# Side-chain replacements in a nanobody against a Variovorax DUF7227 protein

The target is a DUF7227 domain-containing protein from Variovorax, possibly a single domain of it. The site is a helical surface of leucines and small residues, bordered by arginine-rich loops.

Target sequence: MVRVSRNRKTGPIPVTTTSANSCPPTCGFKGNGCYAQSGPLAIHWKCVSEGRRGYSFDELLLEISTLRRHALWRHNQAGDLTPEAPGVIDGRKLTRLAMANRGRRGFTYTHYLPTPANRIAIRQANRLGFTVNLSAESLRQADEYLDHGVAPVVVVLPPSAVKATRTPAGRHVIVCPASTGNADCLNCGICQQRDRTSIVGFPAHGSGAKRVEAIFFKEVRP

Starting nanobody, 120 residues: QVQLVESGGGLVQAGGSLRLSCAASGFTDGIVLMNWFRRAPGKEREFVAAIRSEDGLLFYTDSVQGRFTISRDHAKNTVSLQMNSLRPEDTAVYYCAALYRSGDTLRMYWGQGTRVTVSA

Predicted structure:
Amino acid sequence: MVRVSRNRKTGPIPVTTTSANSCPPTCGFKGNGCYAQSGPLAIHWKCVSEGRRGYSFDELLLEISTLRRHALWRHNQAGDLTPEAPGVIDGRKLTRLAMANRGRRGFTYTHYLPTPANRIAIRQANRLGFTVNLSAESLRQADEYLDHGVAPVVVVLPPSAVKATRTPAGRHVIVCPASTGNADCLNCGICQQRDRTSIVGFPAHGSGAKRVEAIFFKEVRP
Amino acid sequence: QVQLVESGGGLVQAGGSLRLSCAASGFTDGIVLMNWFRRAPGKEREFVAAIRSEDGLLFYTDSVQGRFTISRDHAKNTVSLQMNSLRPEDTAVYYCAALYRSGDTLRMYWGQGTRVTVSA
Repeated sequence: MVRVSRNRKTGPIPVTTTSANSCPPTCGFKGNGCYAQSGPLAIHWKCVSEGRRGYSFDELLLEISTLRRHALWRHNQAGDLTPEAPGVIDGRKLTRLAMANRGRRGFTYTHYLPTPANRIAIRQANRLGFTVNLSAESLRQADEYLDHGVAPVVVVLPPSAVKATRTPAGRHVIVCPASTGNADCLNCGICQQRDRTSIVGFPAHGSGAKRVEAIFFKEVRP
Repeated sequence: QVQLVESGGGLVQAGGSLRLSCAASGFTDGIVLMNWFRRAPGKEREFVAAIRSEDGLLFYTDSVQGRFTISRDHAKNTVSLQMNSLRPEDTAVYYCAALYRSGDTLRMYWGQGTRVTVSA
């Protein structure tokens, strides 16, 4: 765990990083514009993925327990939830993580698909107060994810998207205030709100931005 | 002058039980976690169990889940580890440890350890 993030968007909160092996095979950004695969974060993530940095899962749970009560913190600046099999979240480990977070304000994002098994694990974590956001790759997928009713949703947006928009089903999408330089996660706190109905949009960066832009323009109504 | 003193180690046959105790003294407010760690011969110290002071939340490493139980007696300021269904691979020196917050500082205090030997 990094006790004070130096990331301008995240702000000075505790963050964690897990190995690339935690990412699901179906992650649309794996090798295709994943933010963690480029720049200084990619160097750190490679070290964690190769076991040169970081802690065991049990050590992570103990470190979460050292956070002050009500502390806002972000799980997985890079990486995703621990799997029990390819594409399947380890529900027991996620529940243990959520229990360690009790009394804190932890949040994360996942690219695991909300299959019936994954929905059970994700719903339980959110009920325990560890906010797991489903990461949608398109506005249409964001609508599908919200229809499950198990988690708040975030979505990638084209780099050109700087204003609030709506999904095809009419759901409100706000652009992450940290992406515009108006706030950081410490001051904002929106992604930790488990009961929110607004979708948070993140402008894409890096090599995958064209793919995101192509998908977005297919889905946005004139 | 904080001190942690373990007791209850010994020799036991596989499948048997032991209860370890840890007496904590010299601590004021600020204990975050009471822990048990162990070190097997030729290995690094590993986490076994913890109890969180603020709410009593329990933590166990996978290899002891369902066999070991950590508990705390607030009146006596002691922490205990009930070890059931012991296996030869549980053979180690067991350490009590307290994670203590003083002001802005977090520090781990260690006991001297108690030896547990599990014979086949």

Residues are numbered sequentially along each chain, not by an antibody scheme. All structures and binding effects here come from computation rather than measurement. Each candidate makes one replacement in the incumbent, the best design so far.

1. How would you characterise the binding outcome of F59L? Prediction: essentially unchanged binding. The binder's Phe59, in CDR2, rests against target Leu61, Leu62 and Ala100. Leucine keeps both leucine contacts but no longer reaches Ala100, and binder Leu33 loses its packing on the target. An aromatic ring appears unnecessary on this hydrophobic patch. The starting design remains the incumbent.

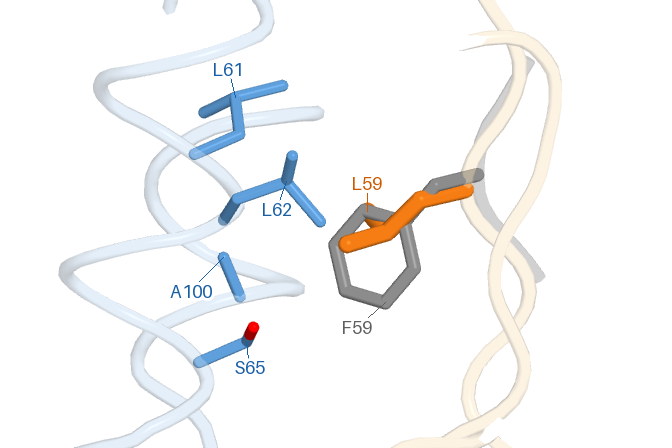
F59L beside target Leu61, Leu62, Ser65 and Ala100, with the old side chain gray, the new one orange and target residues blue. Here and below, any dashes link polar atoms that lie close in one sampled model; some don't hold up in repeat predictions, and the text doesn't count them.

2. Is F59M likely to harm binding? Prediction: no, it is likely beneficial. Methionine keeps the contacts with target Leu61 and Leu62 and exchanges Ala100 for Asp58, while binder Leu106 comes to lie against target Thr66. Since leucine brings no gain here, hydrophobicity alone is not the explanation; a flexible, unbranched chain may fit the helix better. This candidate becomes the incumbent.

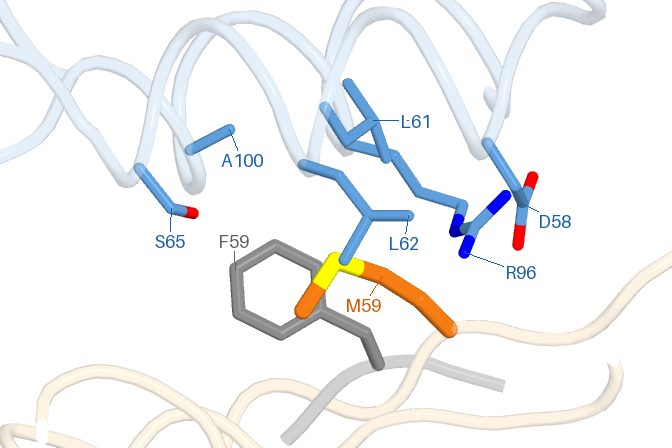
F59M with target Asp58, Leu61, Leu62, Ser65, Arg96 and Ala100.

3. Does L57W weaken or strengthen the binder's grip? Prediction: it weakens it. In the incumbent, Leu57 of CDR2 touches target Ala100, and tryptophan spreads onto Ser65 and Met99 as well. Nearby, however, binder Arg52 loses its packing on target Ala100 and its hydrogen bond to Ser65, and lies against Arg104. The bulky ring may crowd its neighbour at a cost the added contacts do not repay. Leucine stays.

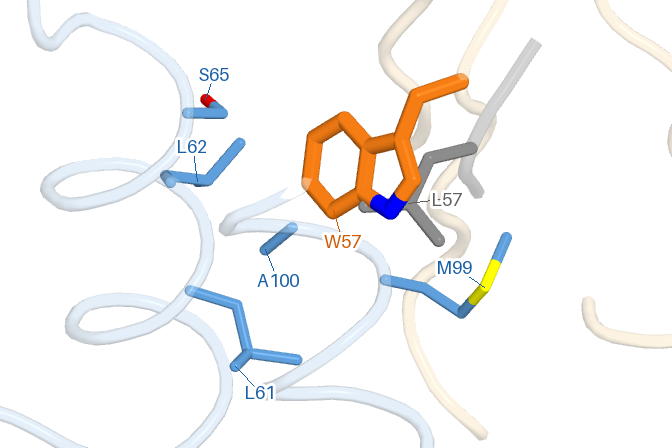
L57W with target Ser65, Met99 and Ala100 among the residues drawn.

4. Is R52I likely to strengthen binding? Prediction: no, it probably weakens it greatly. The binder's Arg52, in CDR2, hydrogen-bonds to target Ser65 and to the backbone of Met99 and Ala100. Isoleucine is shorter, and its side chain cannot donate hydrogen bonds. That is a plausible cause, although the candidate cannot be placed reliably on the target, so its contacts are unknown. Arginine is kept.

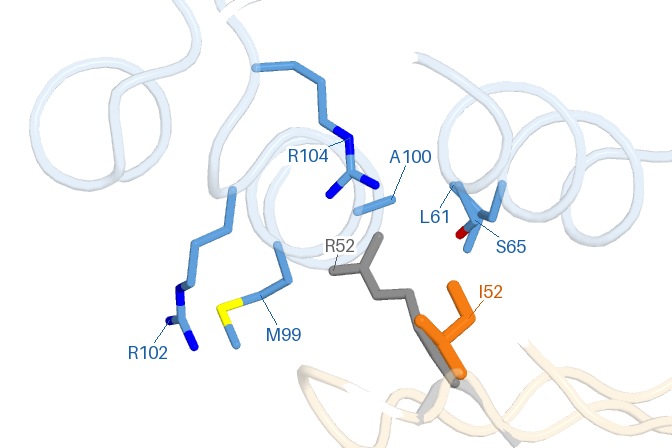
R52I laid onto the earlier design's pose, near target Ser65, Met99, Ala100, Arg102 and Arg104.

5. Is there any binding benefit from M108R? Prediction: yes, a benefit is expected. Met108, in the binder's CDR3, has no stable contact with the target, and arginine only grazes target Glu63. Elsewhere, binder Val32 and Leu33 gain packing on target Thr66, and binder Phe47 on target Asp58, while binder Arg52 gives up its hydrogen bonds to target Ser65 and Met99. Attraction to the glutamate or a resettled interface might explain the gain, but no salt bridge appears. M108R is carried forward.

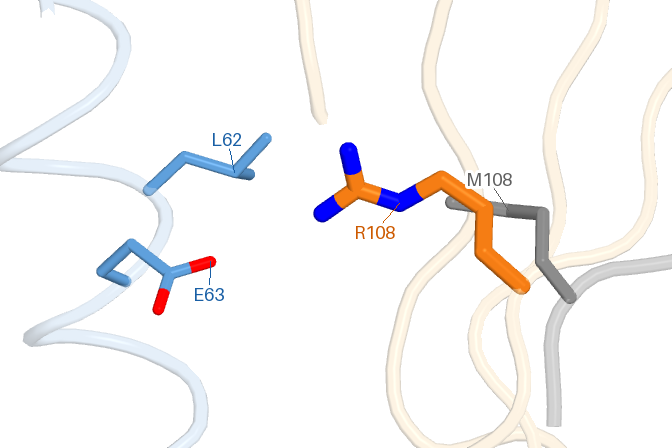
M108R with target Leu62 and Glu63.

6. Is it fair to say that the A50E candidate outperforms the incumbent in binding? Prediction: no, it underperforms by a wide margin. The binder's Ala50, in CDR2, lies just within reach of target Leu62. With glutamate, no dependable bound arrangement emerges. A larger, charged group probably has too little room and too little water beside that leucine. Alanine stays.

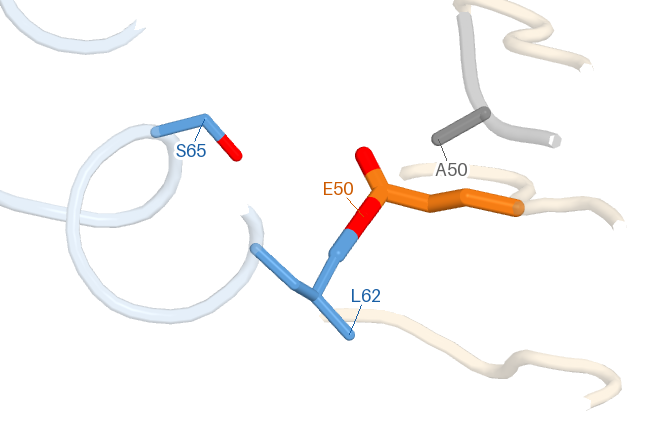
A50E with target Leu62 and Ser65.

7. What is the binding outcome of L33Q? Prediction: binding is about the same. Leu33, in the binder's CDR1, sits against target Leu62 and Thr66. Glutamine trades that packing for a hydrogen bond to target Ser65, with some reshuffling of contacts elsewhere. Where hydrophobic and hydroxyl side chains adjoin, the two kinds of contact may be worth about the same. The incumbent stands.

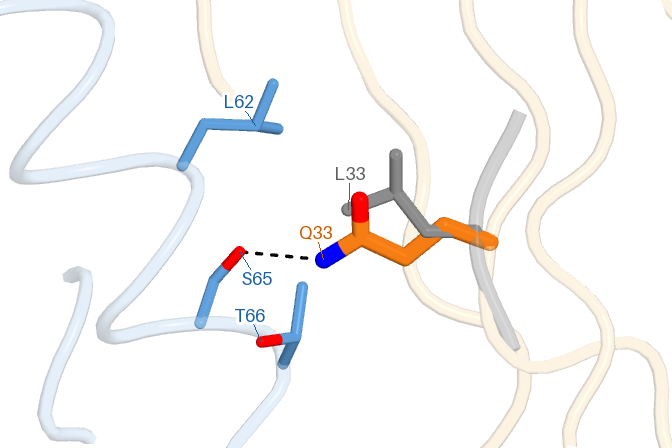
L33Q with target Leu62, Ser65 and Thr66.

8. Is R101Y likely to be harmful to binding? Prediction: no, it is likely neutral. The binder's Arg101, in CDR3, hydrogen-bonds to the backbone of target Thr66 and leans on target Arg68 despite their like charges. Tyrosine makes both contacts without the repulsion, and binder Glu54 gains a salt bridge to target Arg69. These changes look helpful, so the contacts do not explain the lack of gain. The replacement is not kept.

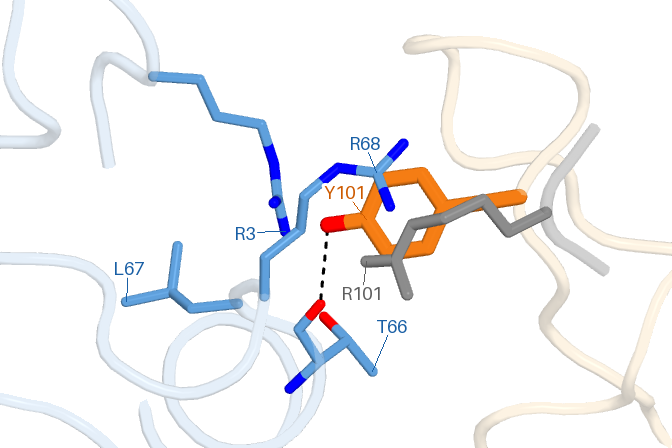
R101Y with target Arg3, Thr66, Leu67 and Arg68.

9. Would you say L99D weakens or strengthens the grip on the target? Prediction: it strengthens it. At this CDR3 position, leucine and aspartate both lie against target Thr66. The new contacts arise elsewhere: binder Leu33 reaches target Ser65, and binder Glu54 forms a salt bridge with target Arg69. That bridge also appears with R101Y, to no advantage, so it is unlikely to be the whole reason. Added negative charge may suit the arginine-rich surroundings, though the aspartate forms no bridge itself. L99D joins the incumbent.

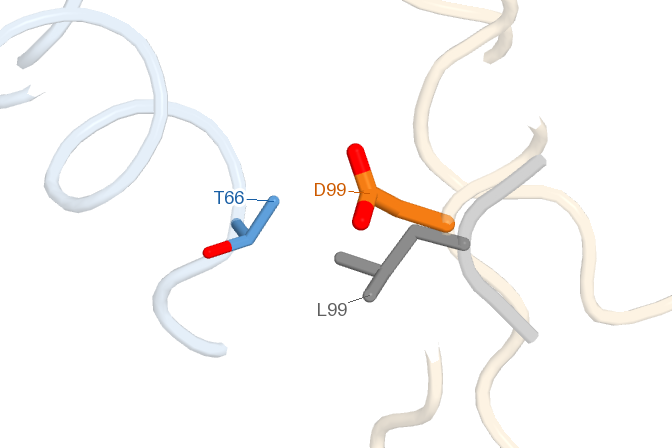
L99D with target Thr66.

10. Does G103S bring any binding benefit? Prediction: no benefit and no harm. The backbone of binder Gly103, in CDR3, hydrogen-bonds to target Arg68. Serine loses that bond and only brushes the arginine, which suggests that the bond contributes little, perhaps because water can replace it. Glycine stays.

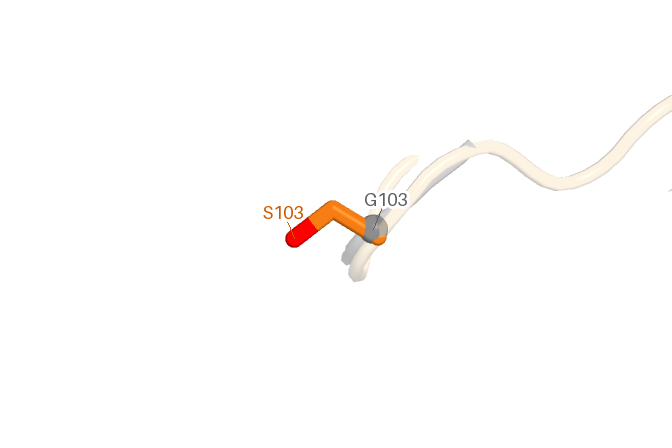
G103S, with no target residue close enough to be drawn.

11. Can we say that the L33P candidate binds better than the incumbent? Prediction: no, it underperforms. Binder Leu33 now covers target Leu62, Ser65 and Thr66. Proline loses Ser65, and new contacts from binder Asn35 and Phe37 to target Leu62 do not make up the difference. Recall that glutamine is tolerated here: it reaches the serine and has an ordinary backbone. Proline's shorter reach, or its constraint on the CDR1 backbone, may be the trouble. Leucine is retained.

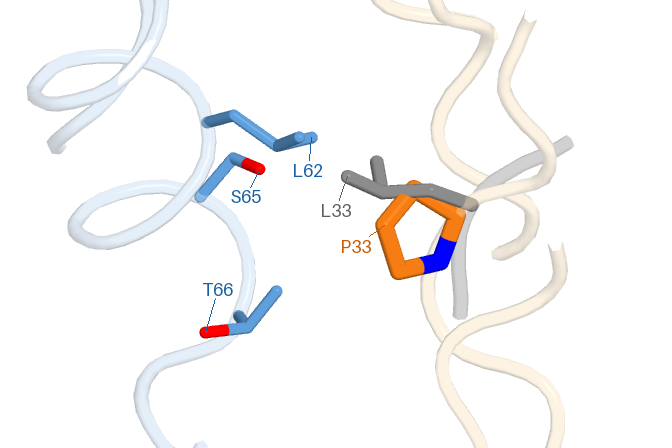
L33P with target Leu62, Ser65 and Thr66.

12. Does the N35M candidate outperform the incumbent in binding? Prediction: no, the two are on par. Asn35, in the binder's CDR1, makes only glancing contact with target Leu62, whereas methionine settles against it. The hydrophobic pairing is reasonable but may add little, since binder Leu33, Phe47 and Met59 already attend to that leucine. The incumbent is unchanged.

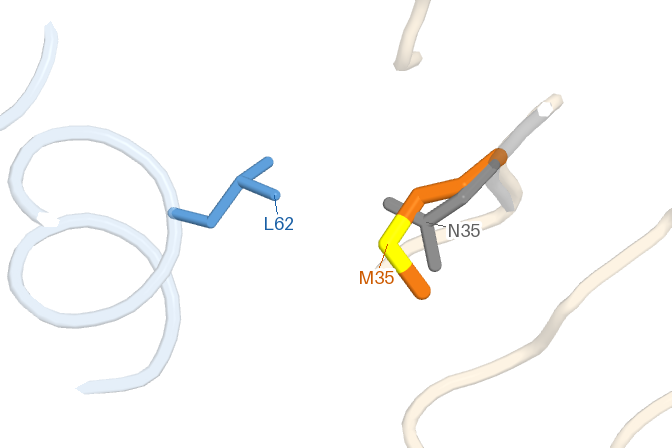
N35M with target Leu62.

13. How should we characterise binding after E54D? Prediction: essentially unchanged. Glu54, in the binder's CDR2, lies against target Arg69 and forms salt bridges with Arg69 and Arg104. Aspartate preserves all of this, presumably because the long arginines can accommodate a shorter acid. A further bridge, from binder Asp55 to target Arg102, brings no evident reward. Glutamate stays.

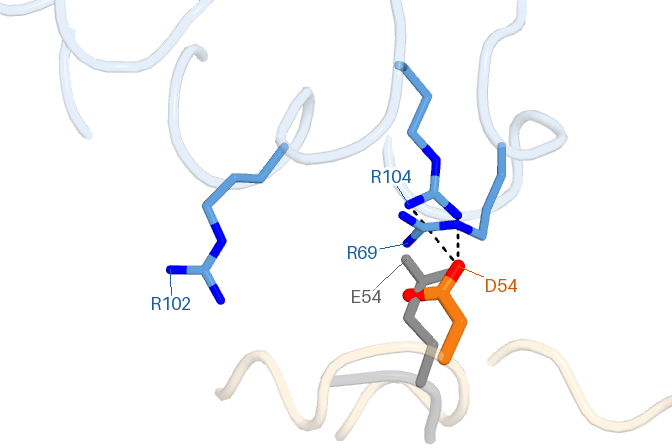
E54D with target Arg69, Arg102 and Arg104.

14. Should we expect Y100R to harm binding? Prediction: no, it is likely neutral. Neither tyrosine nor arginine at this CDR3 position keeps a consistent contact with the target, and the only addition is binder Met59 touching target Leu61. A side chain that does not engage the site can apparently change charge with little consequence. Tyrosine is kept.

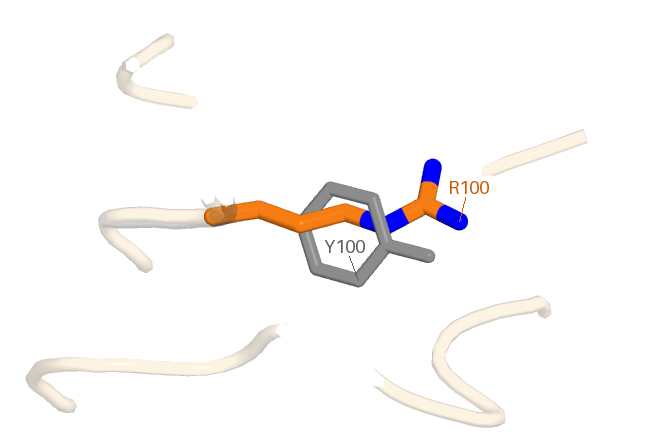
Y100R, with no target residue near enough to appear.

15. Does E54S loosen or tighten the binder's grip? Prediction: neither, the grip is essentially unchanged. Serine gives up the glutamate's salt bridges to target Arg69 and Arg104 and makes no lasting contact in their place. Taken with E54D, this suggests that those bridges are dispensable, perhaps because pairing the charges barely repays the cost of drawing them out of water. The incumbent stands.

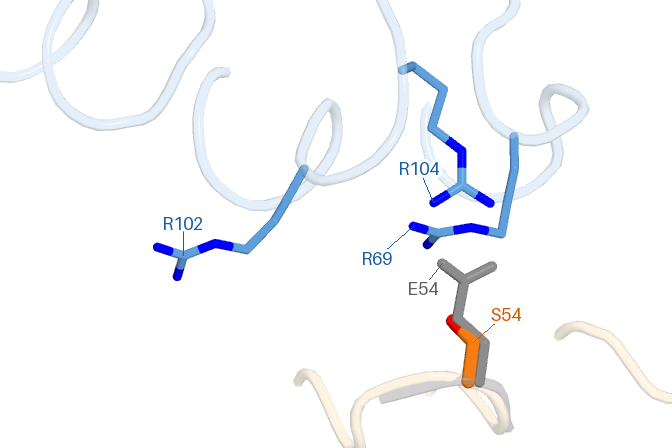
E54S with target Arg69, Arg102 and Arg104.

16. Is R52D likely to strengthen binding? Prediction: no, it probably weakens it severely. Binder Arg52 now rests on target Ser65 and hydrogen-bonds to the backbone of Ala100 and Arg102, close to the like charge of Arg104. An acid might seem a better neighbour, yet this candidate has no trustworthy placement on the target. Aspartate, like isoleucine, lacks arginine's reach and hydrogen-bond donors, which probably matter more than the repulsion. Arginine stays.

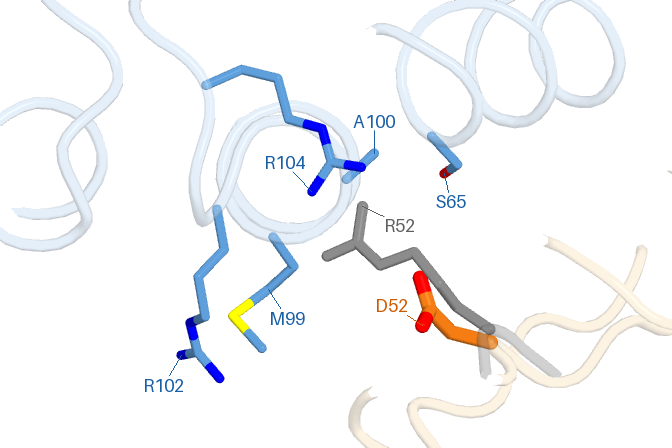
R52D laid onto the earlier design's pose, near target Ser65, Met99, Ala100, Arg102 and Arg104.

The best design overall is candidate 9, which carries F59M, M108R and L99D. It is predicted to bind far better than the starting nanobody, and its interface is modelled with confidence.

Final sequence: QVQLVESGGGLVQAGGSLRLSCAASGFTDGIVLMNWFRRAPGKEREFVAAIRSEDGLLMYTDSVQGRFTISRDHAKNTVSLQMNSLRPEDTAVYYCAADYRSGDTLRRYWGQGTRVTVSA

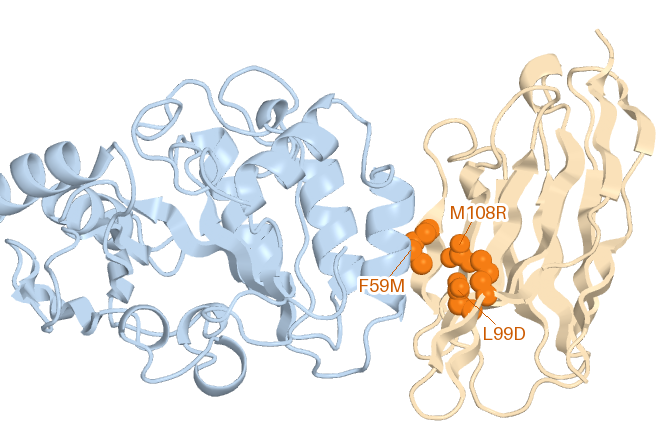
The whole final complex, with the target pale blue, the binder pale orange and the side chains that differ from the start as orange spheres.

So what does this target want from a binder? The predictions favor an arginine at binder position 52 that reaches the target backbone around Ala100, together with hydrophobic cover for target Leu62 from binder Leu33, Phe47 and Met59. At position 59, methionine does better than phenylalanine or leucine. In CDR3 they favor Asp99, beside target Thr66, and Arg108, although direct contacts explain neither gain well. The binder's framework residues Tyr60, Thr61 and Asp62 add polar contacts with target Asp58 and Arg96, whose worth no candidate tests.

The predictions are tolerant at binder positions 35, 54, 100, 101 and 103, where the replacements tried change little, even when salt bridges are lost. They disfavor isoleucine or aspartate at 52 and glutamate in place of the small Ala50 most strongly, followed by tryptophan at 57 and proline at 33.